Target: Myb/SANT-like DNA-binding domain-containing protein from Rhizophagus clarus

Target sequence: MANNQVIQVLNPHEPVAEWPDDIALTLIEQRRRHHQLFKDNTHHSDLWTRIANYIRHHHQYEILAKQCQVKWYSLKRGYKNLKRLLSRDPDADGYELRSPNWHDRKFYNELSDEFWL

Starting minibinder sequence: SRYISEERLASMTPSQRRFLMESAQDVLETIKLIIEDVGATAEEAIANVSGEPPDVLGAALRLFDEEQQ

Predicted structure:
């Protein structure tokens, strides 16, 4: 697998999305570009639809707005997890080494501007 | 049980427990976001985090069920 992550089922009516690295990077950049709109608007579903449409057009890759939204939450969690690990007691990293499938940590540098905060 | 056991928690150092519980809180937040913002069922949201380390997932599910009380 290109990103070594387990693909998660979103719900029984939607297919589980794969996220090749270049697609995930585009999601991050599109979320960055739309950030002010996310802050200014309470109805985010239209913004996620725009991002999904961009990915479909730019990469010729089938993806749904809800799949983009779920992936974004996963990317933020992976970033926060690695940031916490890097700031913690070395004894805690032994626990983390027993769990190598902590997904999405590879995008740490891409997310280091913390634009969503 | 799908939860982390009290025996397992007791075997951890304070630093390990703190890291575990902070990680579990992040997973709990993700479950709640998927339910609230994506409109998923709890079962669907839990499935989306089922790849987390077993101790973290078990702690998160315990917290999730405790909030239902």
């Amino acid at each position: 697998m290109a990103n070594n992550q387990v693909i998660q089922v979103l719900n029984p009516h939607e297919p589980v999305a794969e996220w090749p690295d270049d697609i995930a990077l585009t999601l991050i950049e599109q979320r960055r570009r739309h950030h002010q709109l996310f802050k200014d608007n309470t109805h985010h579903s239209d913004l996620w639809t725009r991002i999904a449409n961009y990915i479909r057009h730019h990469h010729q890759y089938e993806i749904l707005a809800k799949q983009c939204q779920v992936k974004w939450y996963s990317l933020k969690r992976g970033y926060k997890n690695l940031k916490r690990l890097l700031s913690r007691d070395p004894d805690a990293d032994g626990y983390e080494l027993r769990s190598p499938n902590w997904h999405d940590r590879k995008f740490y540098n891409e997310l280091s501007d913390e634009f969503w905060l | 049980s799908r939860y982390i056991s009290e025996e397992r928690l007791a075997s951890m150092t304070p630093s390990q427990r703190r890291f575990l519980m902070e990680s579990a809180q992040d997973v709990l937040e993700t479950i709640k976001l998927i339910i609230e913002d994506v409109g998923a069922t709890a079962e669907e949201a839990i499935a989306n985090v089922s790849g987390e380390p077993p101790d973290v997932l078990g702690a998160a599910l315990r917290l999730f069920d405790e909030e239902q009380q």

All structures and binding outcomes here are computed predictions, and none comes from an experiment.

## Variant 1: E22D

Problem: In helix 2 of the starting binder, E22 rests against target R84. What does shortening it with E22D do?

Solution: Predicted binding is improved, and this variant becomes the template, the design on which further replacements are made. D22 still meets R84, and binder E44 gains a hydrogen bond to target H13. The shorter acid may sit more comfortably beside the arginine.

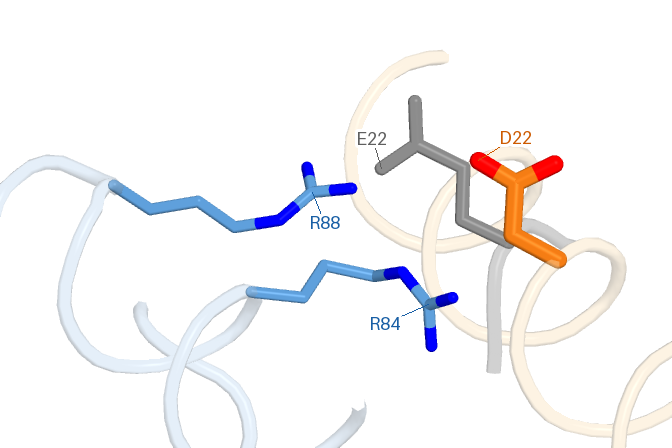
E22D beside target R84 and R88, with the old side chain gray, the new one orange and target residues blue. Throughout, dashed lines are the polar contacts of just the one model drawn; the text goes by what most predictions agree on, which may be fewer bonds.

## Variant 2: G51Y

Problem: Binder loop residue G51 only grazes target S99, P100 and N101. How does G51Y fare?

Solution: It ranks far worse. Y51 hydrogen-bonds to target S74, but binder T30 loses its hydrogen bond to target R77, and binder P53 leaves target S99. Accommodating the ring probably disturbs the neighboring contacts.

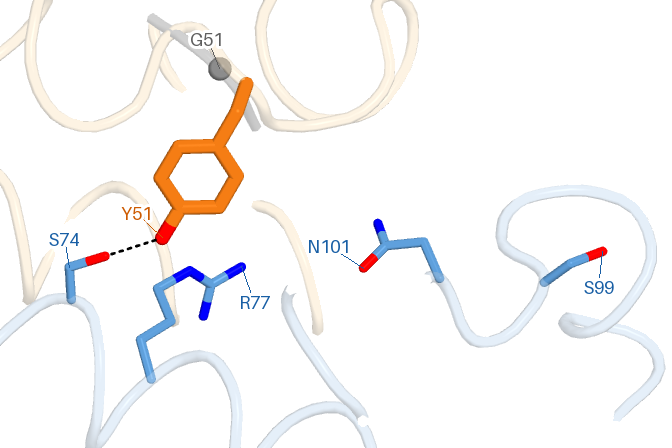
G51Y with target S74, R77, S99 and N101.

## Variant 3: T30H+E44G

Problem: Binder T30 in helix 2 hydrogen-bonds to target R77, and E44 in helix 3 to target H13. What follows from T30H+E44G?

Solution: Predicted binding is greatly reduced, and the binder cannot be placed reliably. Histidine may crowd R77, or glycine may loosen helix 3, but their effects cannot be separated.

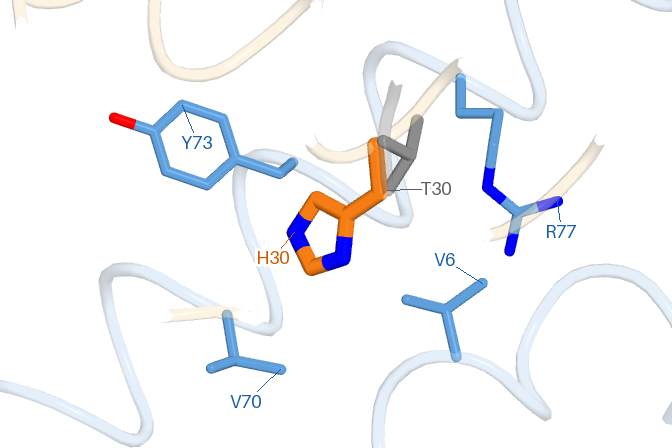
T30H with target V70, Y73 and R77.

## Variant 4: S23W

Problem: Binder S23 in helix 2 forms a hydrogen bond with target R84. What happens with S23W?

Solution: The variant ranks far worse, with no dependable model of the complex. Tryptophan is probably too large for the space serine occupies.

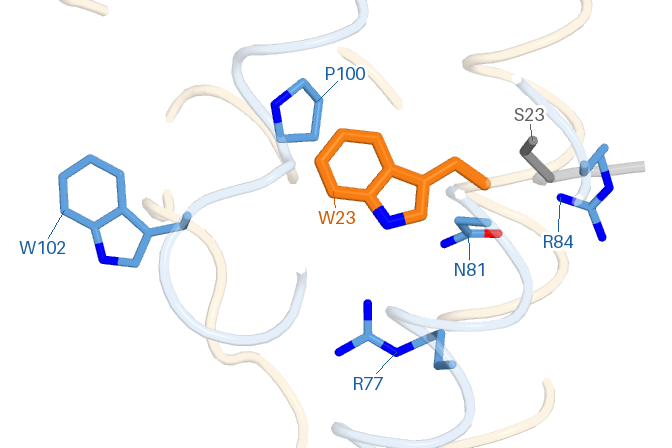
S23W with target R77, N81, R84 and W102.

## Variant 5: G51D+E52L

Problem: In the binder loop, G51 skims target S99 to N101, while E52 forms a salt bridge with target R77 and a hydrogen bond with target W102. What does G51D+E52L do?

Solution: It is predicted to boost binding greatly and becomes the template. L52 lies against R77, and D51 only brushes N101. Binder S23 now hydrogen-bonds to target N81, binder V27 meets R77, and binder T30 trades R77 for target Y73. Nonpolar packing along the arginine may suit this site better than a salt bridge, though neither replacement is tested alone.

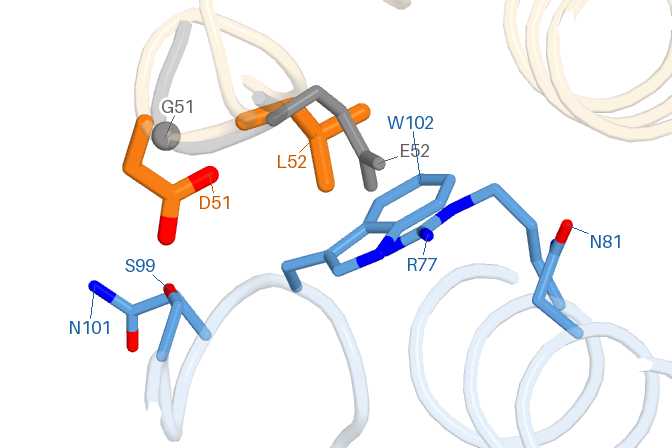
G51D+E52L with target R77, N81, N101 and W102.

## Variant 6: N48R+L52F

Problem: Binder N48 in helix 3 touches target V70, and the loop's L52 touches target R77. How does N48R+L52F compare?

Solution: It ranks far worse, and its placement is uncertain. Both side chains grow, so either might overfill the interface.

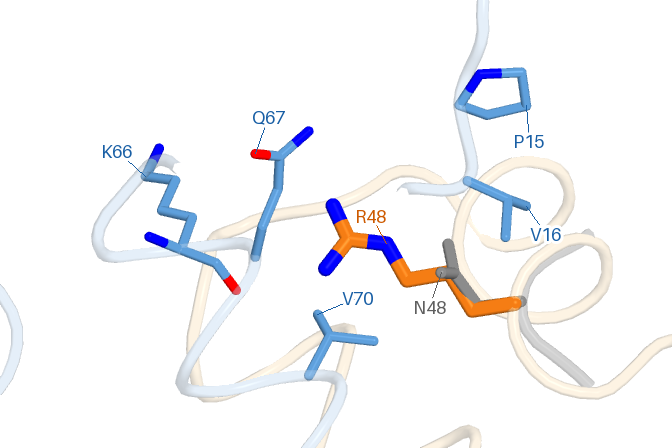
N48R laid onto the template's pose, near target V16, K66 and V70.

## Variant 7: F19L+L20Y

Problem: In binder helix 2, F19 contacts target R84, L85, R88 and Y95, and L20 also meets Y95. What is the effect of F19L+L20Y?

Solution: Predicted binding drops sharply, and no trustworthy arrangement emerges. The loss of a ring at 19 or added bulk at 20 could be responsible.

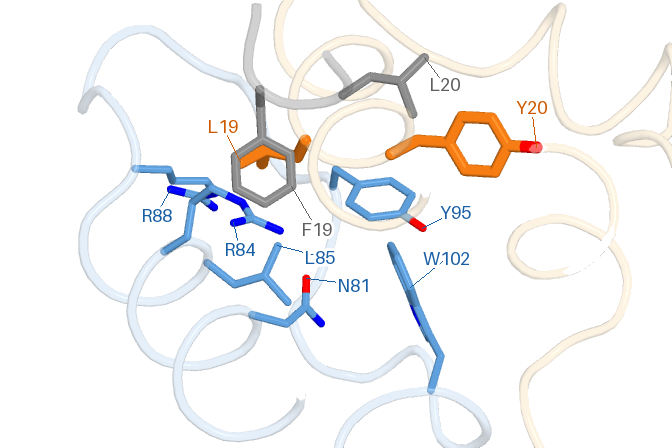
F19L+L20Y with target R84, L85, R88 and Y95.

## Variant 8: L33M+A47L

Problem: Binder L33 in helix 2 leans on target Y73, while A47 in helix 3 hardly reaches target V16. Does L33M+A47L help or hurt?

Solution: The pair ranks worse. M33 keeps the Y73 contact and L47 settles against V16, so the contacts do not explain the decline.

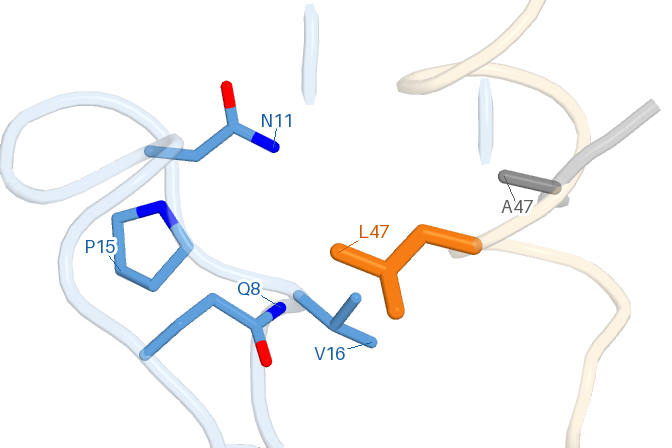
A47L with target N11, P15 and V16.

## Variant 9: S23W

Problem: In the current template, binder S23 hydrogen-bonds to target N81. What does S23W do in this setting?

Solution: It is again predicted to diminish binding greatly. W23 contacts target N81 and L97 without the hydrogen bond, while binder F19 loses target Y95 and binder T30 loses target Y73. The large ring seems to disturb the seating of helix 2.

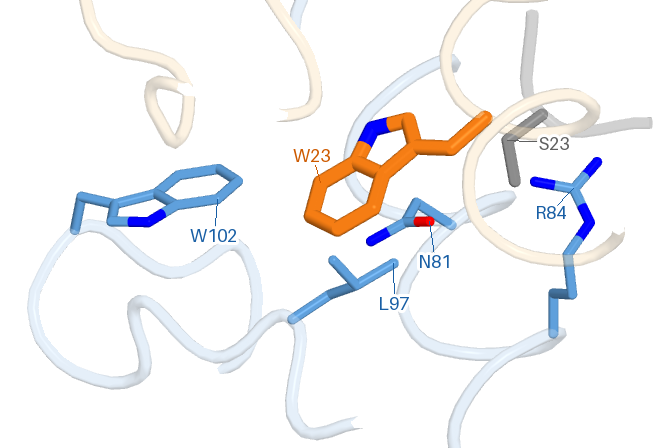
S23W with target N81, R84, L97 and W102.

## Variant 10: D51N+D55P

Problem: Binder loop residue D51 brushes target N101, and D55 in helix 4 rests on target Y95. What comes of D51N+D55P?

Solution: Predicted binding is reduced, and the binder shifts. N51 has no consistent partner, and P55 meets target L97. Binder R8 gains a salt bridge to target E96, and binder N48 reaches target P15. Lost negative charge or proline's backbone constraint may outweigh these additions.

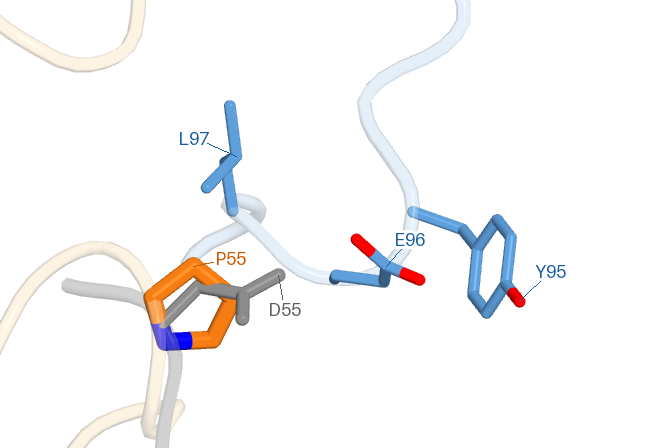
D55P with target Y95, E96 and L97.

## Variant 11: L33F

Problem: Binder L33 lies against target Y73. How does the aromatic replacement L33F rank?

Solution: It ranks far worse and yields no reliable complex. A rigid ring may not fit beside Y73 as leucine does.

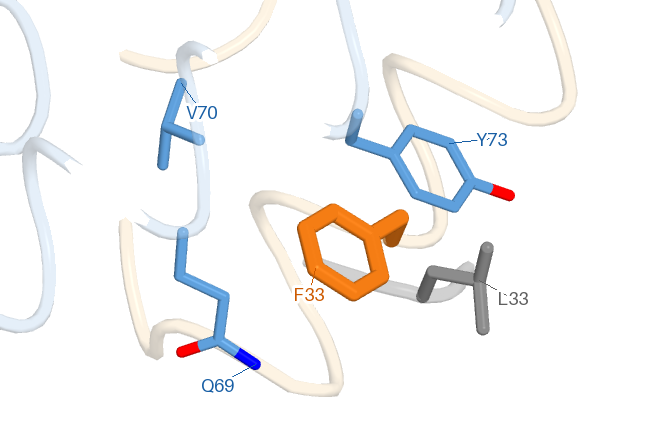
L33F with target Q69, V70 and Y73.

## Variant 12: D22Q+V38W

Problem: Along binder helix 2, D22 touches target R84, and V38 nestles among target K66, Q69 and V70. What does D22Q+V38W bring?

Solution: Predicted binding falls steeply, leaving the binder's position unresolved. Removing the charge near R84 and crowding the valine's site are both plausible causes.

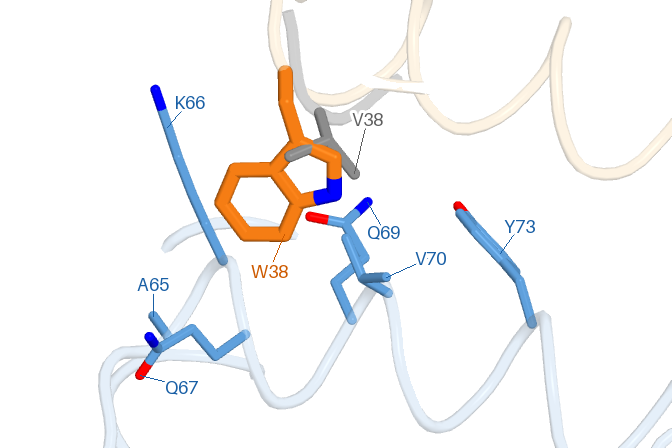
V38W laid onto the template's pose, near target K66, Q69, V70 and Y73.

## Variant 13: F19E

Problem: The ring of binder F19 touches target R84, L85, R88 and Y95. What happens when F19E puts an acid there?

Solution: Predicted binding is essentially unchanged, and the template keeps F19. E19 retains only the L85 contact, but attraction to the nearby arginines may offset the lost packing. This tolerance casts suspicion on L20Y in variant 7, without proving it responsible.

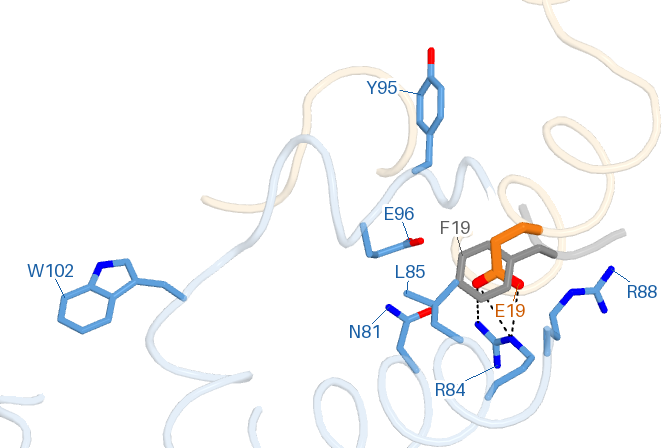
F19E with target R84, L85, R88 and Y95.

## Variant 14: D22W

Problem: Binder D22 sits against target R84. What is predicted for D22W?

Solution: The variant ranks far worse. W22 still meets R84, but binder F19 loses that contact. Target R77 exchanges binder V27 for T30, and binder Q16 reaches target Y95. A bulky neutral ring probably suits this basic patch less well than a small acid.

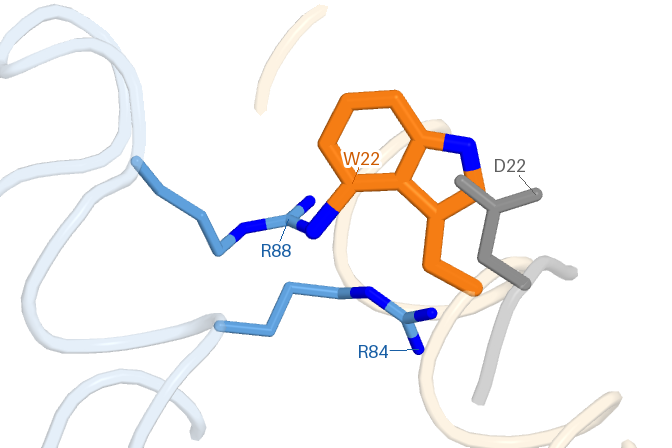
D22W with target R84 and R88.

## Variant 15: D22N+P53I

Problem: Binder D22 contacts target R84, whereas binder loop residue P53 has no lasting target partner. How does D22N+P53I fare?

Solution: Predicted binding is much reduced, with no convincing placement. Asparagine keeps roughly the size of aspartate but lacks its charge, and isoleucine may relax a loop shaped by proline. Either could matter.

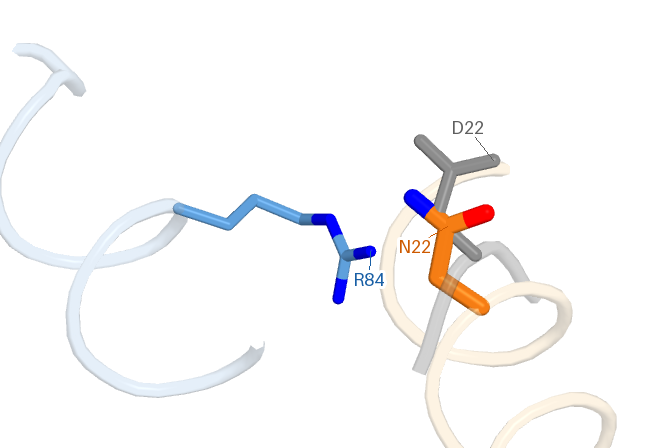
D22N laid onto the template's pose, beside target R84.

## Variant 16: L33F+A47L

Problem: Binder L33 contacts target Y73, and binder A47 grazes target V16. What does L33F+A47L do?

Solution: It ranks far worse, and the bound arrangement is uncertain. L33F alone behaves the same way, so it probably suffices to explain the loss, and A47L offers no rescue.

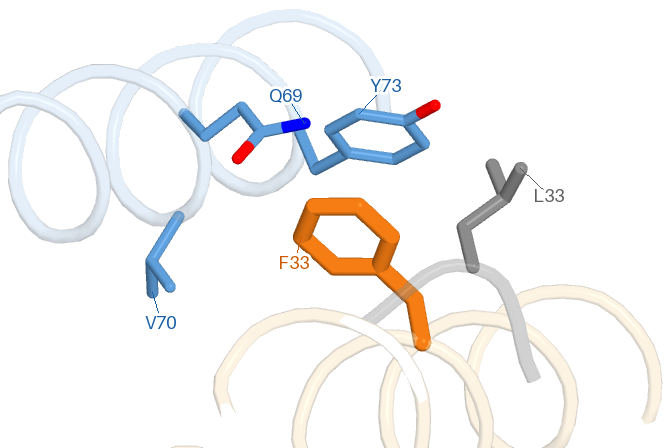
L33F with target Q69, V70 and Y73.

## Variant 17: V38N

Problem: Binder V38 fits against target K66, Q69 and V70. What follows from the polar replacement V38N?

Solution: It is predicted to diminish binding greatly, and no reliable docking results. An amide is likely a poor substitute for valine's methyl groups beside V70 and the carbon chain of K66.

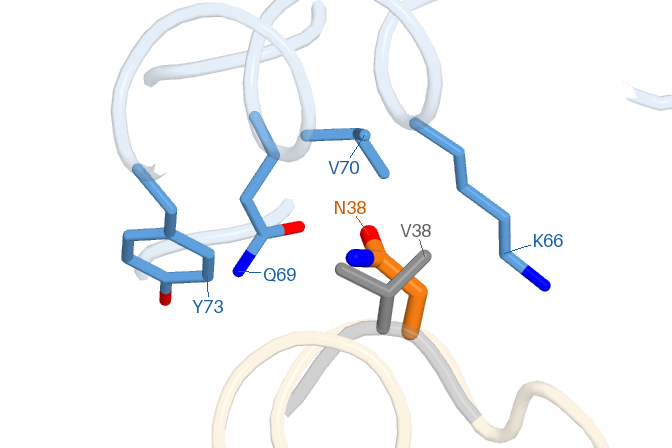
V38N laid onto the template's pose, near target K66, Q69 and V70.

## Variant 18: N48E

Problem: Binder N48 in helix 3 rests against target V70. How does N48E compare?

Solution: It ranks far worse. E48 touches target V16 and V70, and the binder moves on the target. Placing a charge against these nonpolar side chains is probably costly.

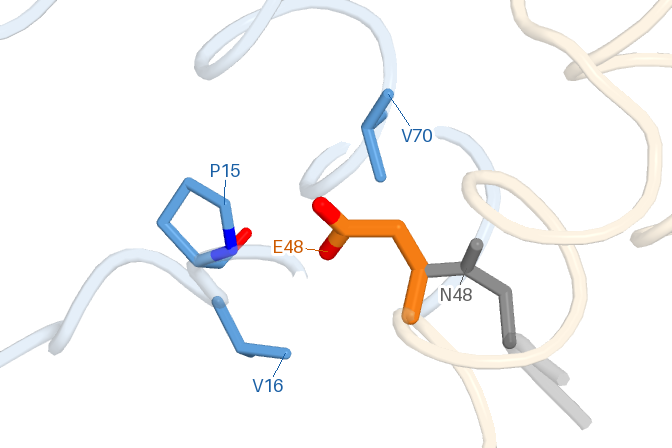
N48E with target P15, V16 and V70.

## What this target wants from a binder

The best design is variant 5, which carries E22D+G51D+E52L. It ranks far better than the start, and its interface is predicted with confidence.

Final sequence: SRYISEERLASMTPSQRRFLMDSAQDVLETIKLIIEDVGATAEEAIANVSDLPPDVLGAALRLFDEEQQ

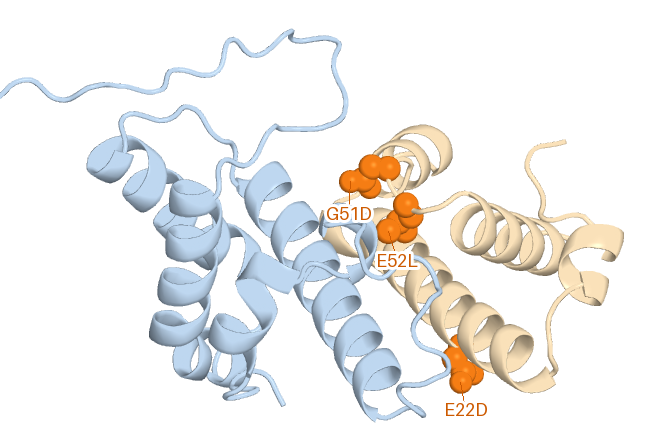
The final complex, with the target pale blue, the binder pale orange and side chains that differ from the start as orange spheres.

The predictions favor an interface carried mainly by binder helix 2. Facing the target's basic patch, they favor short acids: binder D22 lies against target R84, and the untested binder D26 forms salt bridges with target K80 and R84. Binder S23 supplies a small polar partner for target N81. Binder F19, L20 and D55 gather around target Y95, although position 19 also accepts glutamate.

Further along, the predictions favor modest aliphatic side chains. Binder V27 and L52 lie against target R77, with the gain from L52 seen only together with D51. Binder L33 joins T30 and the hydrogen-bonding D37 around target Y73, while binder I34, V38 and the neutral N48 cover target V70.

The single replacements to avoid are large rings at binder positions 22, 23, 33 and 51, asparagine at 38 and glutamate at 48. Several variants gain contacts yet rank worse, so the predictions appear to reward matching size and polarity more than reaching additional target residues.